The target is an archaeal ADP-ribose pyrophosphatase.

Target sequence: MSHSLMNLFFKLIKQKYVSVGVPVIIQNSKGEILLGKRNMNMPTYPGFWGLPGGMPEYGEKIENTAIREVKEELDIDIKIIKKSKNVYENLPDKKCKFHSVDVPFYGKIVRGIAKPKDETKEVKWFKPSEIRNMELAYAHKEVLKGEGLI

Starting minibinder sequence: MTELEKQFDAAVGDFAREARRKGMSEEDIRIYLRFHARLFRAHGASEEILRAFYEVVKIIFGEDVAEDVFRPR

This is the structural model for those sequences.
């Protein structure tokens, strides 16, 4: 996949950024966790499973980021249960040049049935045992481990 | 073209050639471009930068694609 637009981004912004990420943990009554599969042509982590979420817009409160991103990616409405007390980092590597500090939120579905939308190609509920044997996008596995969910 | 437009033309053009080579669907093209538009916006890119990106996407992929890619969230 071409990196020309990503390279131009770093050139025009004229500095390296540490971004804010807002991954959202959604569980069902069985303790399964809702994950989405990234489009195969995504600039970062193509085809990887991960938590729904994204970066805040300028001026956006991060709990609103969580709600907005989940709606855009999974077509569901959630309410925020809590913000994690922990933060996690995705350090840059060969799969992703971004450095982000991730602030996870817990969400509960209040309307809709999750279906893939926007950048998400597939959506599925996973048992914790299944996730332990997977590699996830960004630092999402570390998030789930740190939260004691896998 | 402005200097910014030349830079975006090179970058978007590289992507367009790769997208054609890989047989990417229009939907996947829009997703890829929207990812980058959102990335620039989230990191405070100036209106001049965003306009140059928009204009080049319009030239290469057409107005419908550009309008969709840059639609406010």
């Amino acid at each position: 996949m071409s990196h020309s637009l990503m390279n131009l981004f770093f050139k025009l912004i004229k500095q390296k950024y540490v971004s804010v990420g807002v991954p959202v943990i959604i569980q069902n009554s069985k303790g399964e966790i809702l994950l989405g599969k990234r489009n195969m042509n995504m600039p970062t982590y193509p085809g990887f499973w991960g938590l729904p979420g994204g970066m805040p817009e300028y001026g956006e409160k991060i709990e609103n980021t969580a709600i907005r991103e989940v709606k855009e990616e999974l077509d569901i409405d959630i309410k925020i249960i809590k913000k994690s007390k922990n933060v996690y980092e995705n350090l840059p590597d060969k799969k992703c040049k971004f450095h982000s500090v991730d602030v996870p939120f817990y969400g509960k579905i209040v309307r809709g049935i999750a279906k893939p939308k926007d950048e998400t190609k597939e959506v599925k509920w996973f048992k914790p045992s299944e996730i332990r044997n997977m590699e996830l996008a960004y630092a999402h596995k570390e998030v789930l481990k740190g939260e004691g969910l896998i | 073209m402005t200097e910014l437009e030349k830079q975006f033309d090179a970058a978007v053009g590289d992507f367009a050639r790769e997208a054609r080579r890989k047989g990417m669907s229009e939907e996947d093209i829009r997703i890829y471009l929207r990812f980058h538009a959102r990335l620039f916006r989230a990191h405070g890119a100036s209106e001049e930068i965003l306009r140059a990106f928009y204009e080049v996407v319009k030239i290469i992929f057409g107005e419908d694609v550009a309008e969709d890619v840059f639609r406010p969230r």

All structures and outcomes here come from computation, and none was measured in an experiment.

## Step 1: Positions 18 and 28

What does Glu18→Thr + Asp28→Gln, in helices 1 and 2, do to the starting binder? It is predicted to bind more weakly, so neither mutation is kept.

Glu18 hydrogen-bonds to the backbone of target Met1 and Ser2, while Asp28 hydrogen-bonds to target Asn39 and Asn41 and pairs with Lys121. Disturbing these links could explain the loss, but the mutant cannot be placed reliably on the target, and neither mutation can be singled out.

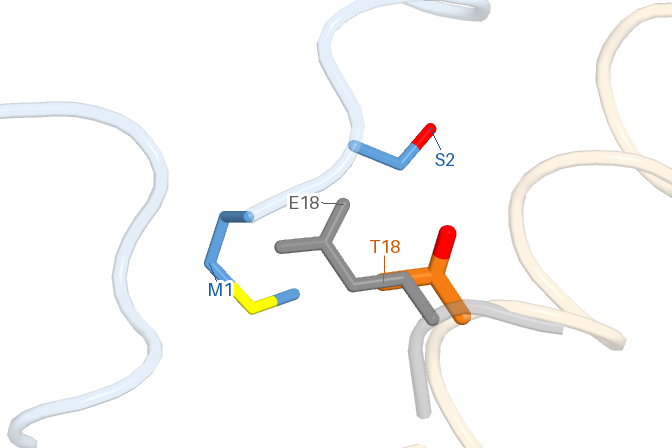
Glu18→Thr beside target Met1 and Ser2, with the old side chain gray, the new one orange and the target's residues blue. Each close-up shows one of several predicted models, with close polar atoms joined by dashes; the text goes by what most predictions agree on, which may be fewer bonds.

## Step 2: Positions 14 and 15

How does Asp14→Asn + Phe15→Ile in helix 1 fare? Predicted binding is about the same, and the starting design stays.

Asp14 hydrogen-bonds to target Ser4, whereas asparagine only grazes Ser2 and Ser4. Phe15 rests against target Met1, and isoleucine meets Leu5 instead. Binder Ala11 gains a backbone hydrogen bond to target Ser4 but loses Leu8, so gains and losses may cancel.

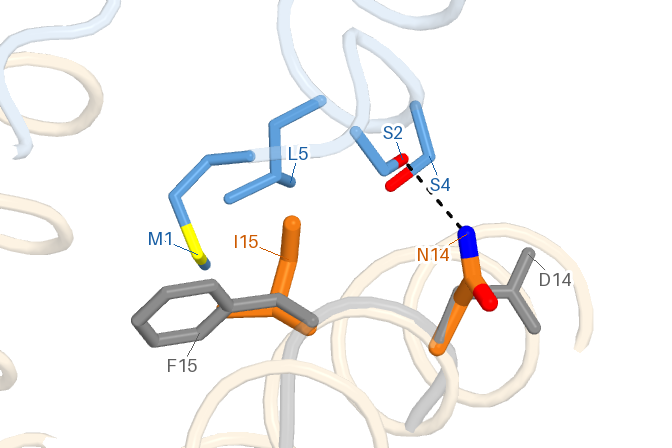
Asp14→Asn + Phe15→Ile with target Met1, Ser2, Ser4 and Leu5.

## Step 3: Positions 22 and 43

What follows from Lys22→Arg + His43→Ala, in helices 1 and 2? The modelled interaction gets stronger, and both mutations are carried forward.

Lys22 hardly reaches the target, but arginine lies against its Met1 and hydrogen-bonds to Asn41. Ala43 gives up histidine's contact with target Met55 and hydrogen bond to Ser19, keeps Phe9 and Tyr17, and adds Ile13. Arginine's reach may help, as may a small nonpolar residue in a greasy patch, but their contributions cannot be separated.

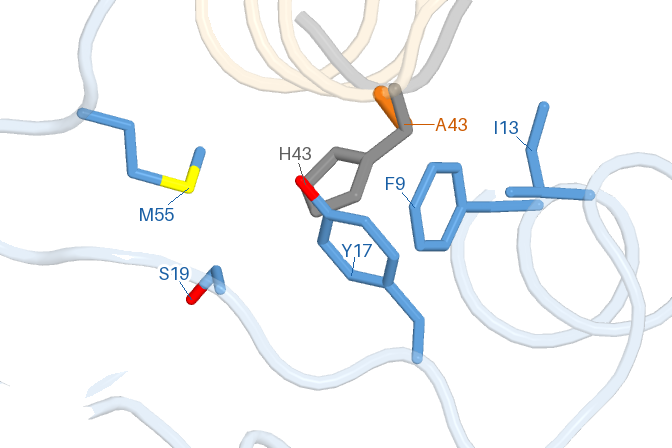
His43→Ala among target Phe9, Ile13, Tyr17, Ser19 and Met55.

## Step 4: Position 38

What is the effect of Arg38→Tyr in helix 2? By the model, the mutant is far less likely to bind than the best design so far, so arginine stays.

Arg38 forms salt bridges with target Glu72 and Asp118. No dependable arrangement emerges for the mutant, but a neutral ring is probably a poor substitute for a positive charge between these acids.

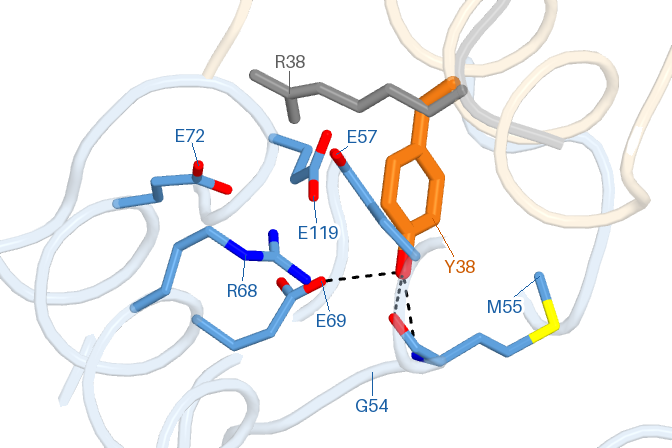
Arg38→Tyr near target Glu57, Arg68, Glu69, Glu72 and Glu119.

## Step 5: Positions 27 and 59

What happens with Glu27→Gln + Ile59→Leu, in helices 2 and 3? The modelled interaction is essentially unchanged, and the pair is not adopted.

Neither position has a lasting contact with the target before or after, which fits the result. Elsewhere, binder Ala42 loses touch with target Met55 at no evident cost.

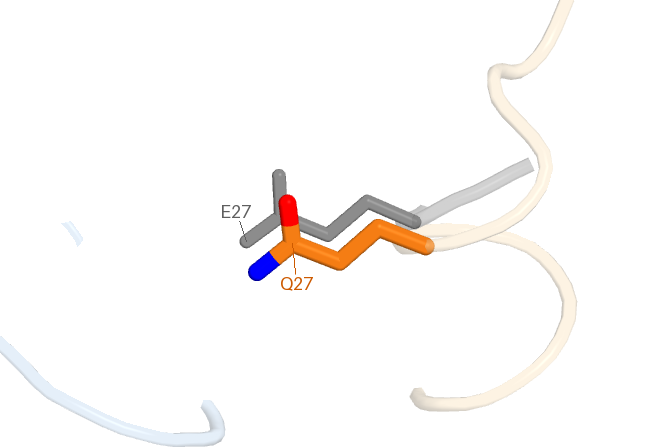
Glu27→Gln, with no target residue near enough to draw.

## Step 6: Position 73

How does Arg73→Lys, at the binder's tail, affect binding? The modelled interaction gets weaker, and arginine is retained.

Arg73 makes salt bridges with target Glu57, Glu69 and Glu72. Lysine keeps only the bridge to Glu72 and still sits near the target's positive Arg68, while binder Ala42 loses target Met55. Arginine's broad charged group probably spans this acidic cluster in a way that lysine's amine cannot.

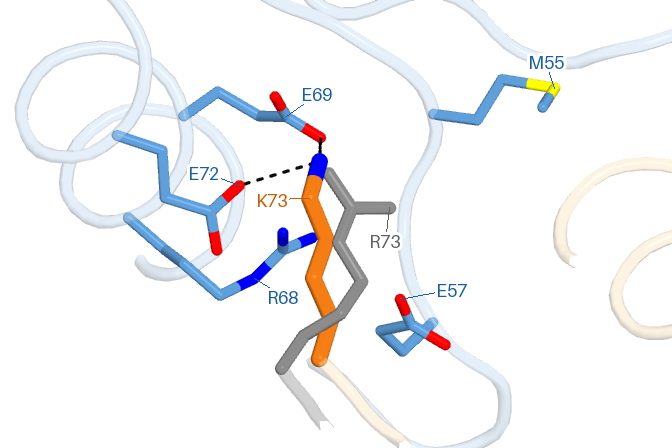
Arg73→Lys with target Glu57, Arg68, Glu69 and Glu72.

## Step 7: Position 34

What does Arg34→Leu in helix 2 bring? The design is predicted to bind more weakly, so the mutation is dropped.

Arg34 forms a salt bridge with target Asp118, whereas leucine finds no regular partner. Losing that charge pair is the likely cost.

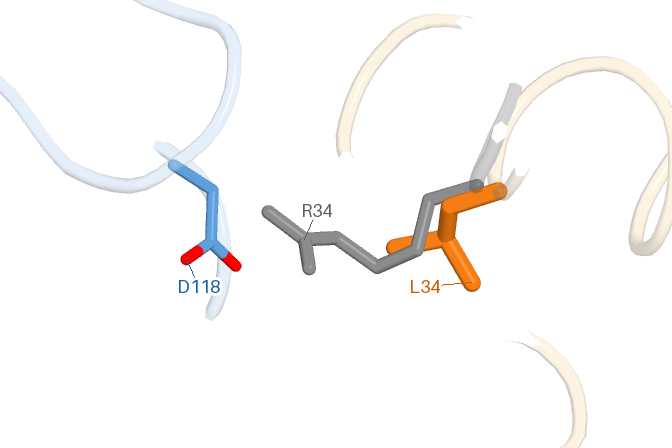
Arg34→Leu beside target Asp118.

## Step 8: Position 36

How does the binder respond to His36→Phe in helix 2? It is predicted to bind more tightly, and Phe36 joins the best design so far.

Both rings sit against target Leu5, Met6 and Pro43, and binder Leu39 loses its contact with target Met6, so the contacts alone do not explain the gain. Plausibly, phenylalanine suits these nonpolar neighbours because it avoids burying histidine's polar nitrogens.

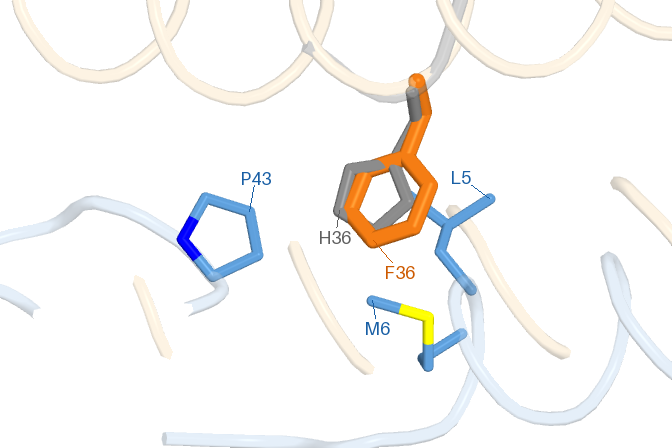
His36→Phe among target Leu5, Met6 and Pro43.

## Step 9: Position 33

What comes of Leu33→Trp in helix 2? Binding is less likely, by the model, and leucine stays.

Tryptophan settles against target Leu5, which leucine only brushes. However, binder Ala11 loses target Leu8, binder Asp14 loses its packing against target Ser4, and binder Tyr32 loses its hydrogen bond to the target's Ser2 backbone. The bulky ring may win its contact by displacing its neighbours.

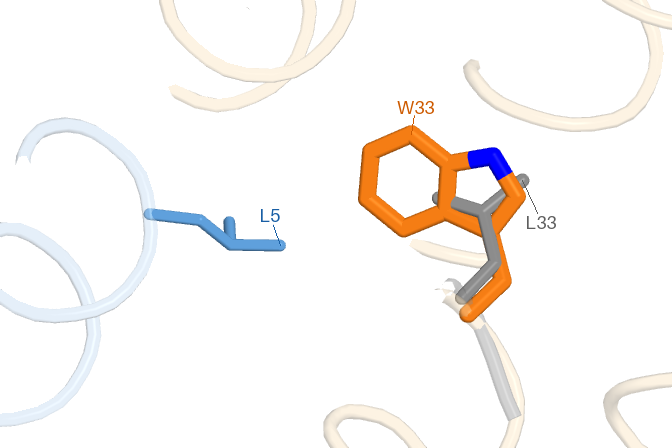
Leu33→Trp next to target Leu5.

## Step 10: Position 4

Where does Leu4→Phe, early in helix 1, leave the design? Its predicted binding holds roughly level, and Leu4 remains.

Either side chain touches target Leu12, so the ring appears to offer little beyond leucine. A new backbone hydrogen bond from binder Ala11 to target Ser4 brings no clear benefit.

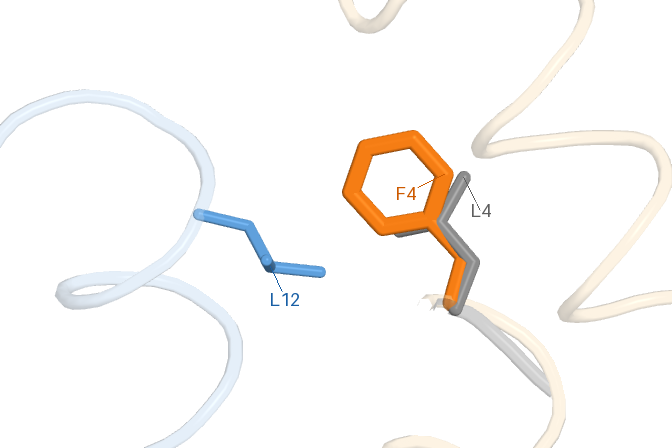
Leu4→Phe beside target Leu12.

## Step 11: Position 40

What does Phe40→Ile do in helix 2? The modelled interaction gets much weaker, so phenylalanine is kept.

Phe40 spans target Phe9, Leu12 and Ile13, while isoleucine reaches only Phe9. Helix 1 contacts shift too: despite some gains, binder Leu4 loses target Leu12, binder Phe8 loses target Leu5, and binder Asp14 no longer hydrogen-bonds to target Ser4. The shorter, branched side chain probably underfills this hydrophobic site.

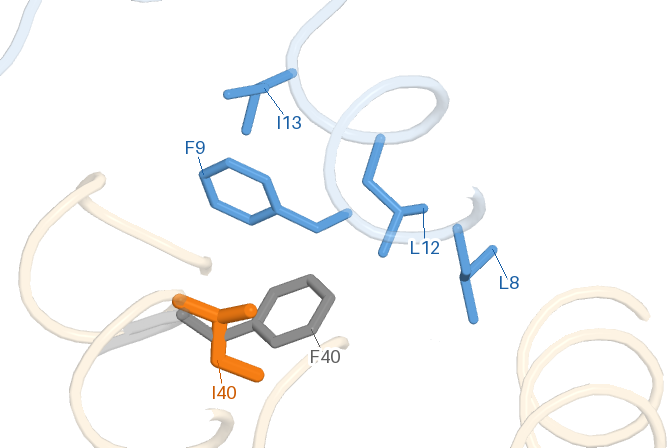
Phe40→Ile with target Leu8, Phe9, Leu12 and Ile13.

## Step 12: Positions 35 and 45

How does Phe35→Val + Ala45→Asn, in helix 2 and the following loop, turn out? The design is predicted to bind far more weakly, and both mutations are discarded.

Valine keeps the ring's contacts with target Met42 and Pro43 but misses Phe98. Position 45 trades a faint contact with target Ile13 for one with Tyr58. Among other shifts, binder Phe8 and Asp14 lose target Leu5 and Ser4, respectively. Lost aromatic packing is a plausible cause, though the loop mutation may share responsibility.

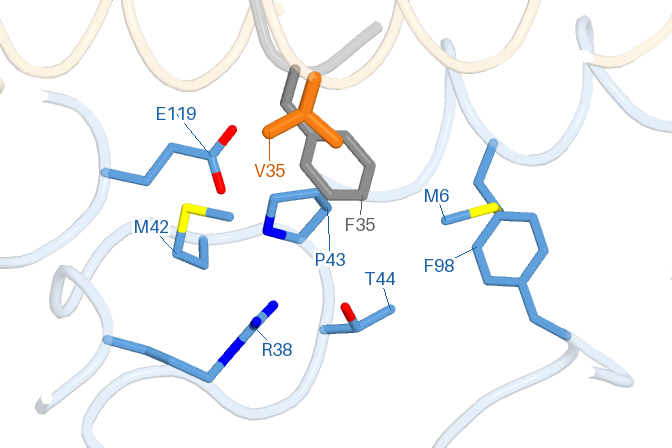
Phe35→Val near target Met42, Pro43 and Phe98.

## Step 13: Position 11

What is the result of Ala11→Ile in helix 1? By the model, the design is about as likely to bind as before, and alanine stays.

Both residues contact target Ser4, Leu5 and Leu8. Binder Gln7 gains a hydrogen bond to target Lys11 while binder Asp14 lets go of target Ser4, suggesting that the extra bulk is accommodated through an even trade.

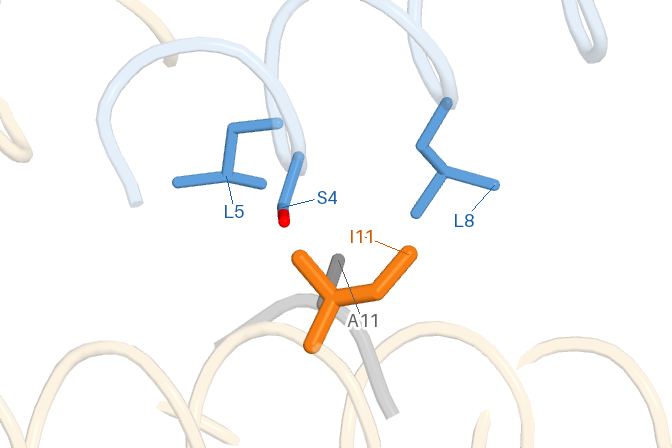
Ala11→Ile among target Ser4, Leu5 and Leu8.

## Step 14: Positions 11 and 40

What about Ala11→Leu + Phe40→Trp, in helices 1 and 2? Predicted binding becomes much weaker, and neither is kept.

Leu11 retains alanine's partners. Trp40 keeps target Phe9 and Leu12 but exchanges Ile13 for Leu8. Binder Phe35 and Leu39 gain target Met6, while binder Phe8 loses target Leu5 and binder Asp14 loses target Ser4. Since position 11 tolerates isoleucine, an oversized Trp40 is the likelier cause, but neither mutation is tested alone.

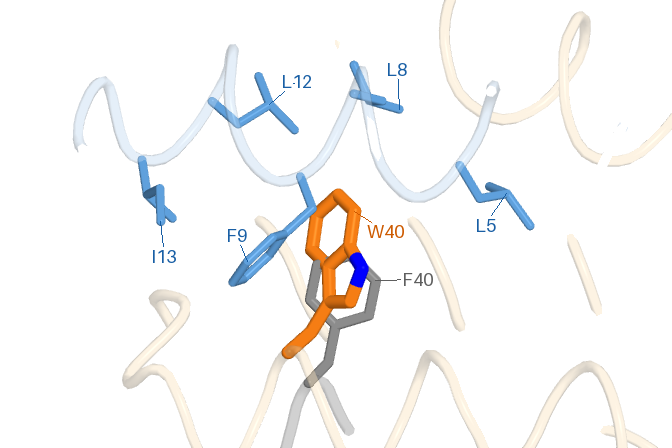
Phe40→Trp with target Leu8, Phe9, Leu12 and Ile13.

## Step 15: Position 18

How does Glu18→Asp in helix 1 compare with the best design so far? The modelled interaction has about the same strength, so Glu18 remains.

Both acids touch target Met1 and Ser2, and aspartate hydrogen-bonds to the Ser2 backbone. Binder Ala11 and Asp14 also gain hydrogen bonds, but binder Phe15, Arg22 and Met24 all lose target Met1. The polar gains may simply offset the lost packing.

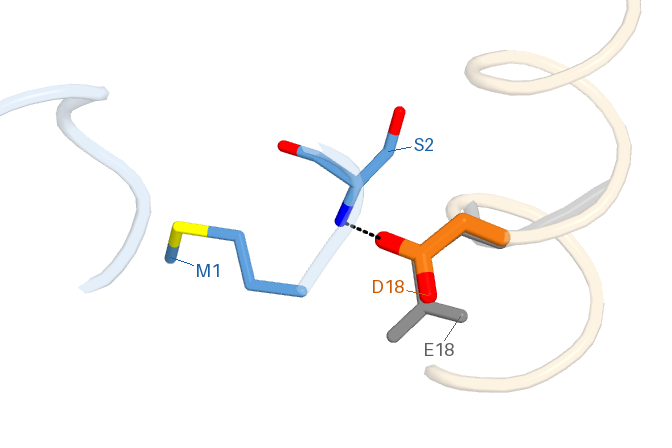
Glu18→Asp beside target Met1 and Ser2.

## Step 16: Positions 12 and 36

What follows from Val12→Pro + Phe36→Tyr, in helices 1 and 2? The model makes binding far less likely, and the pair is rejected.

Val12 only skims target Leu5, while Phe36 nestles against target Leu5, Met6 and Pro43. The mutant's placement is too uncertain to compare contacts. Proline may disrupt helix 1, tyrosine may push a hydroxyl into a nonpolar site, or both.

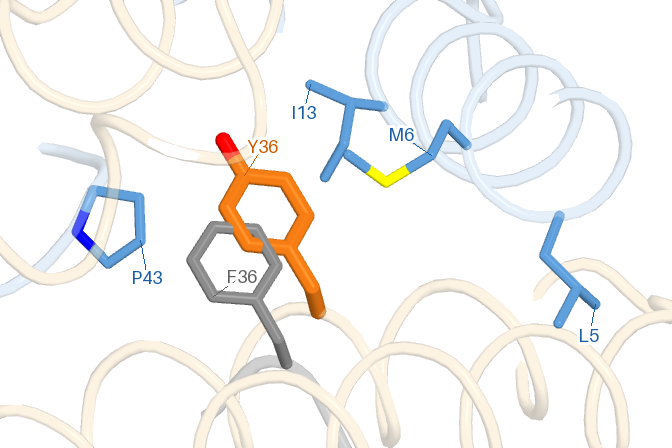
Phe36→Tyr with target Leu5, Met6, Ile13 and Pro43.

## Step 17: Positions 7 and 55

What does Gln7→Glu + Glu55→Thr, in helices 1 and 3, do? Predicted binding scarcely changes, and neither mutation is taken up.

Glu7 keeps glutamine's contact with target Leu8 and adds a salt bridge to Lys11. Binder position 55 has no consistent target partner either way. The new charge pair may add little because water competes for both groups.

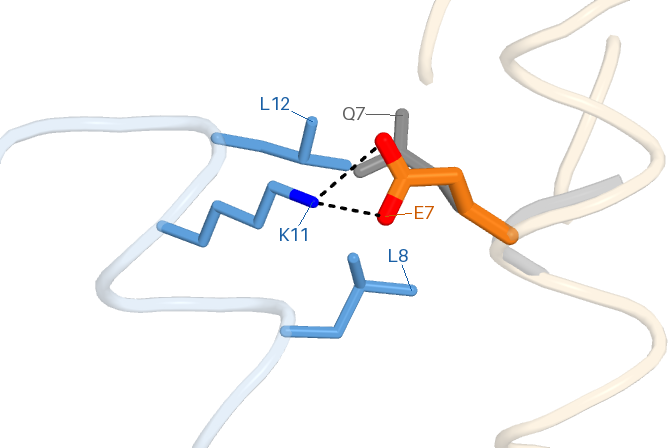
Gln7→Glu near target Leu8, Lys11 and Leu12.

## Step 18: Position 39

What is the effect of Leu39→Ile in helix 2? The modelled interaction gets stronger, and Ile39 is carried forward.

Leucine contacts target Phe9, Met55 and Phe98, and isoleucine keeps these while also reaching Tyr17. The side chains are the same size, so the different branching probably fits this largely aromatic pocket more closely.

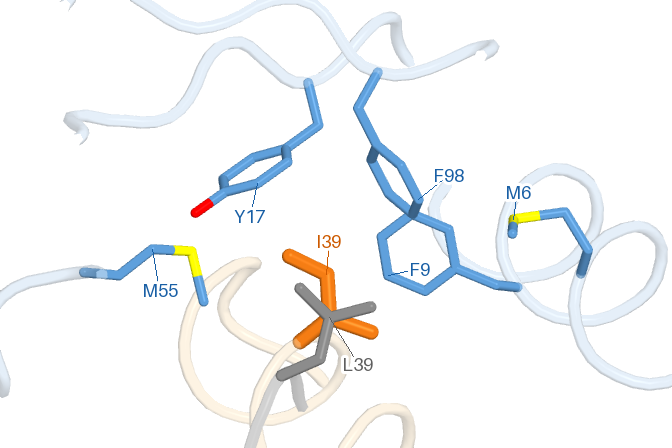
Leu39→Ile among target Phe9, Tyr17, Met55 and Phe98.

## Step 19: Position 28

How does Asp28→Leu in helix 2 fare? The design is predicted to bind far more weakly, so aspartate stays.

Asp28 hydrogen-bonds to target Asn39 and Asn41, which leucine merely grazes. A new contact between binder Tyr32 and target Leu5 does not compensate. These amides seem to favor a short, charged hydrogen-bond acceptor, consistent with step 1, although glutamine there comes with another mutation.

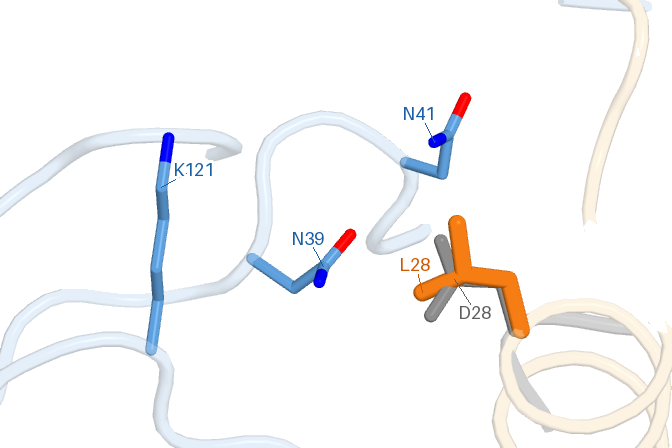
Asp28→Leu with target Asn39, Asn41 and Lys121.

## The resulting design

The best design overall carries Lys22→Arg + His36→Phe + Leu39→Ile + His43→Ala and is predicted to bind far more tightly than the starting one.

Final sequence: MTELEKQFDAAVGDFAREARRRGMSEEDIRIYLRFFARIFRAAGASEEILRAFYEVVKIIFGEDVAEDVFRPR

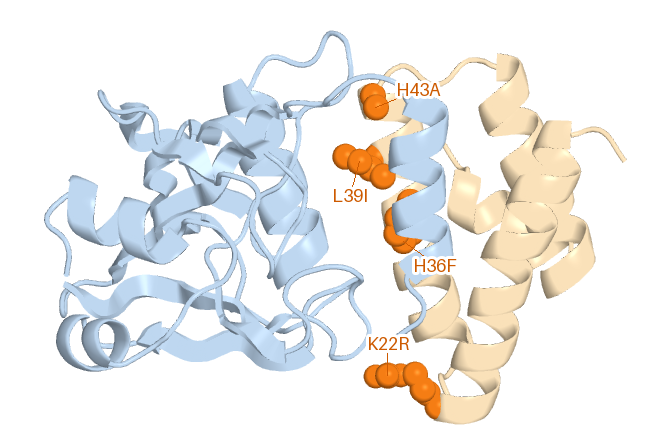
The whole final complex, with the target pale blue, the binder pale orange and the side chains that differ from the start as orange spheres.

The predictions favor a closely fitted nonpolar face on binder helix 2. Phe36 suits target Leu5, Met6 and Pro43, Ile39 suits the pocket of target Phe9, Tyr17, Met55 and Phe98, and Phe40 covers target Phe9 and Leu12. Binder Phe35 and Ala43 on this face, and Arg22 in helix 1, also appear favorable, though that evidence comes from paired mutations.

Around this core, the model favors binder Asp28 facing target Asn39 and Asn41, and arginines at 34, 38 and 73 facing the target's acids. Binder positions 4, 7, 11, 14, 15 and 18 accept some related side chains without a predicted gain.

The predictions argue against removing those arginines, even for lysine at 73, and against leucine at 28, tryptophan at 33 or a smaller side chain at 40. Paired mutations also cast doubt on tryptophan at 40, valine at 35, tyrosine at 36 and proline within helix 1.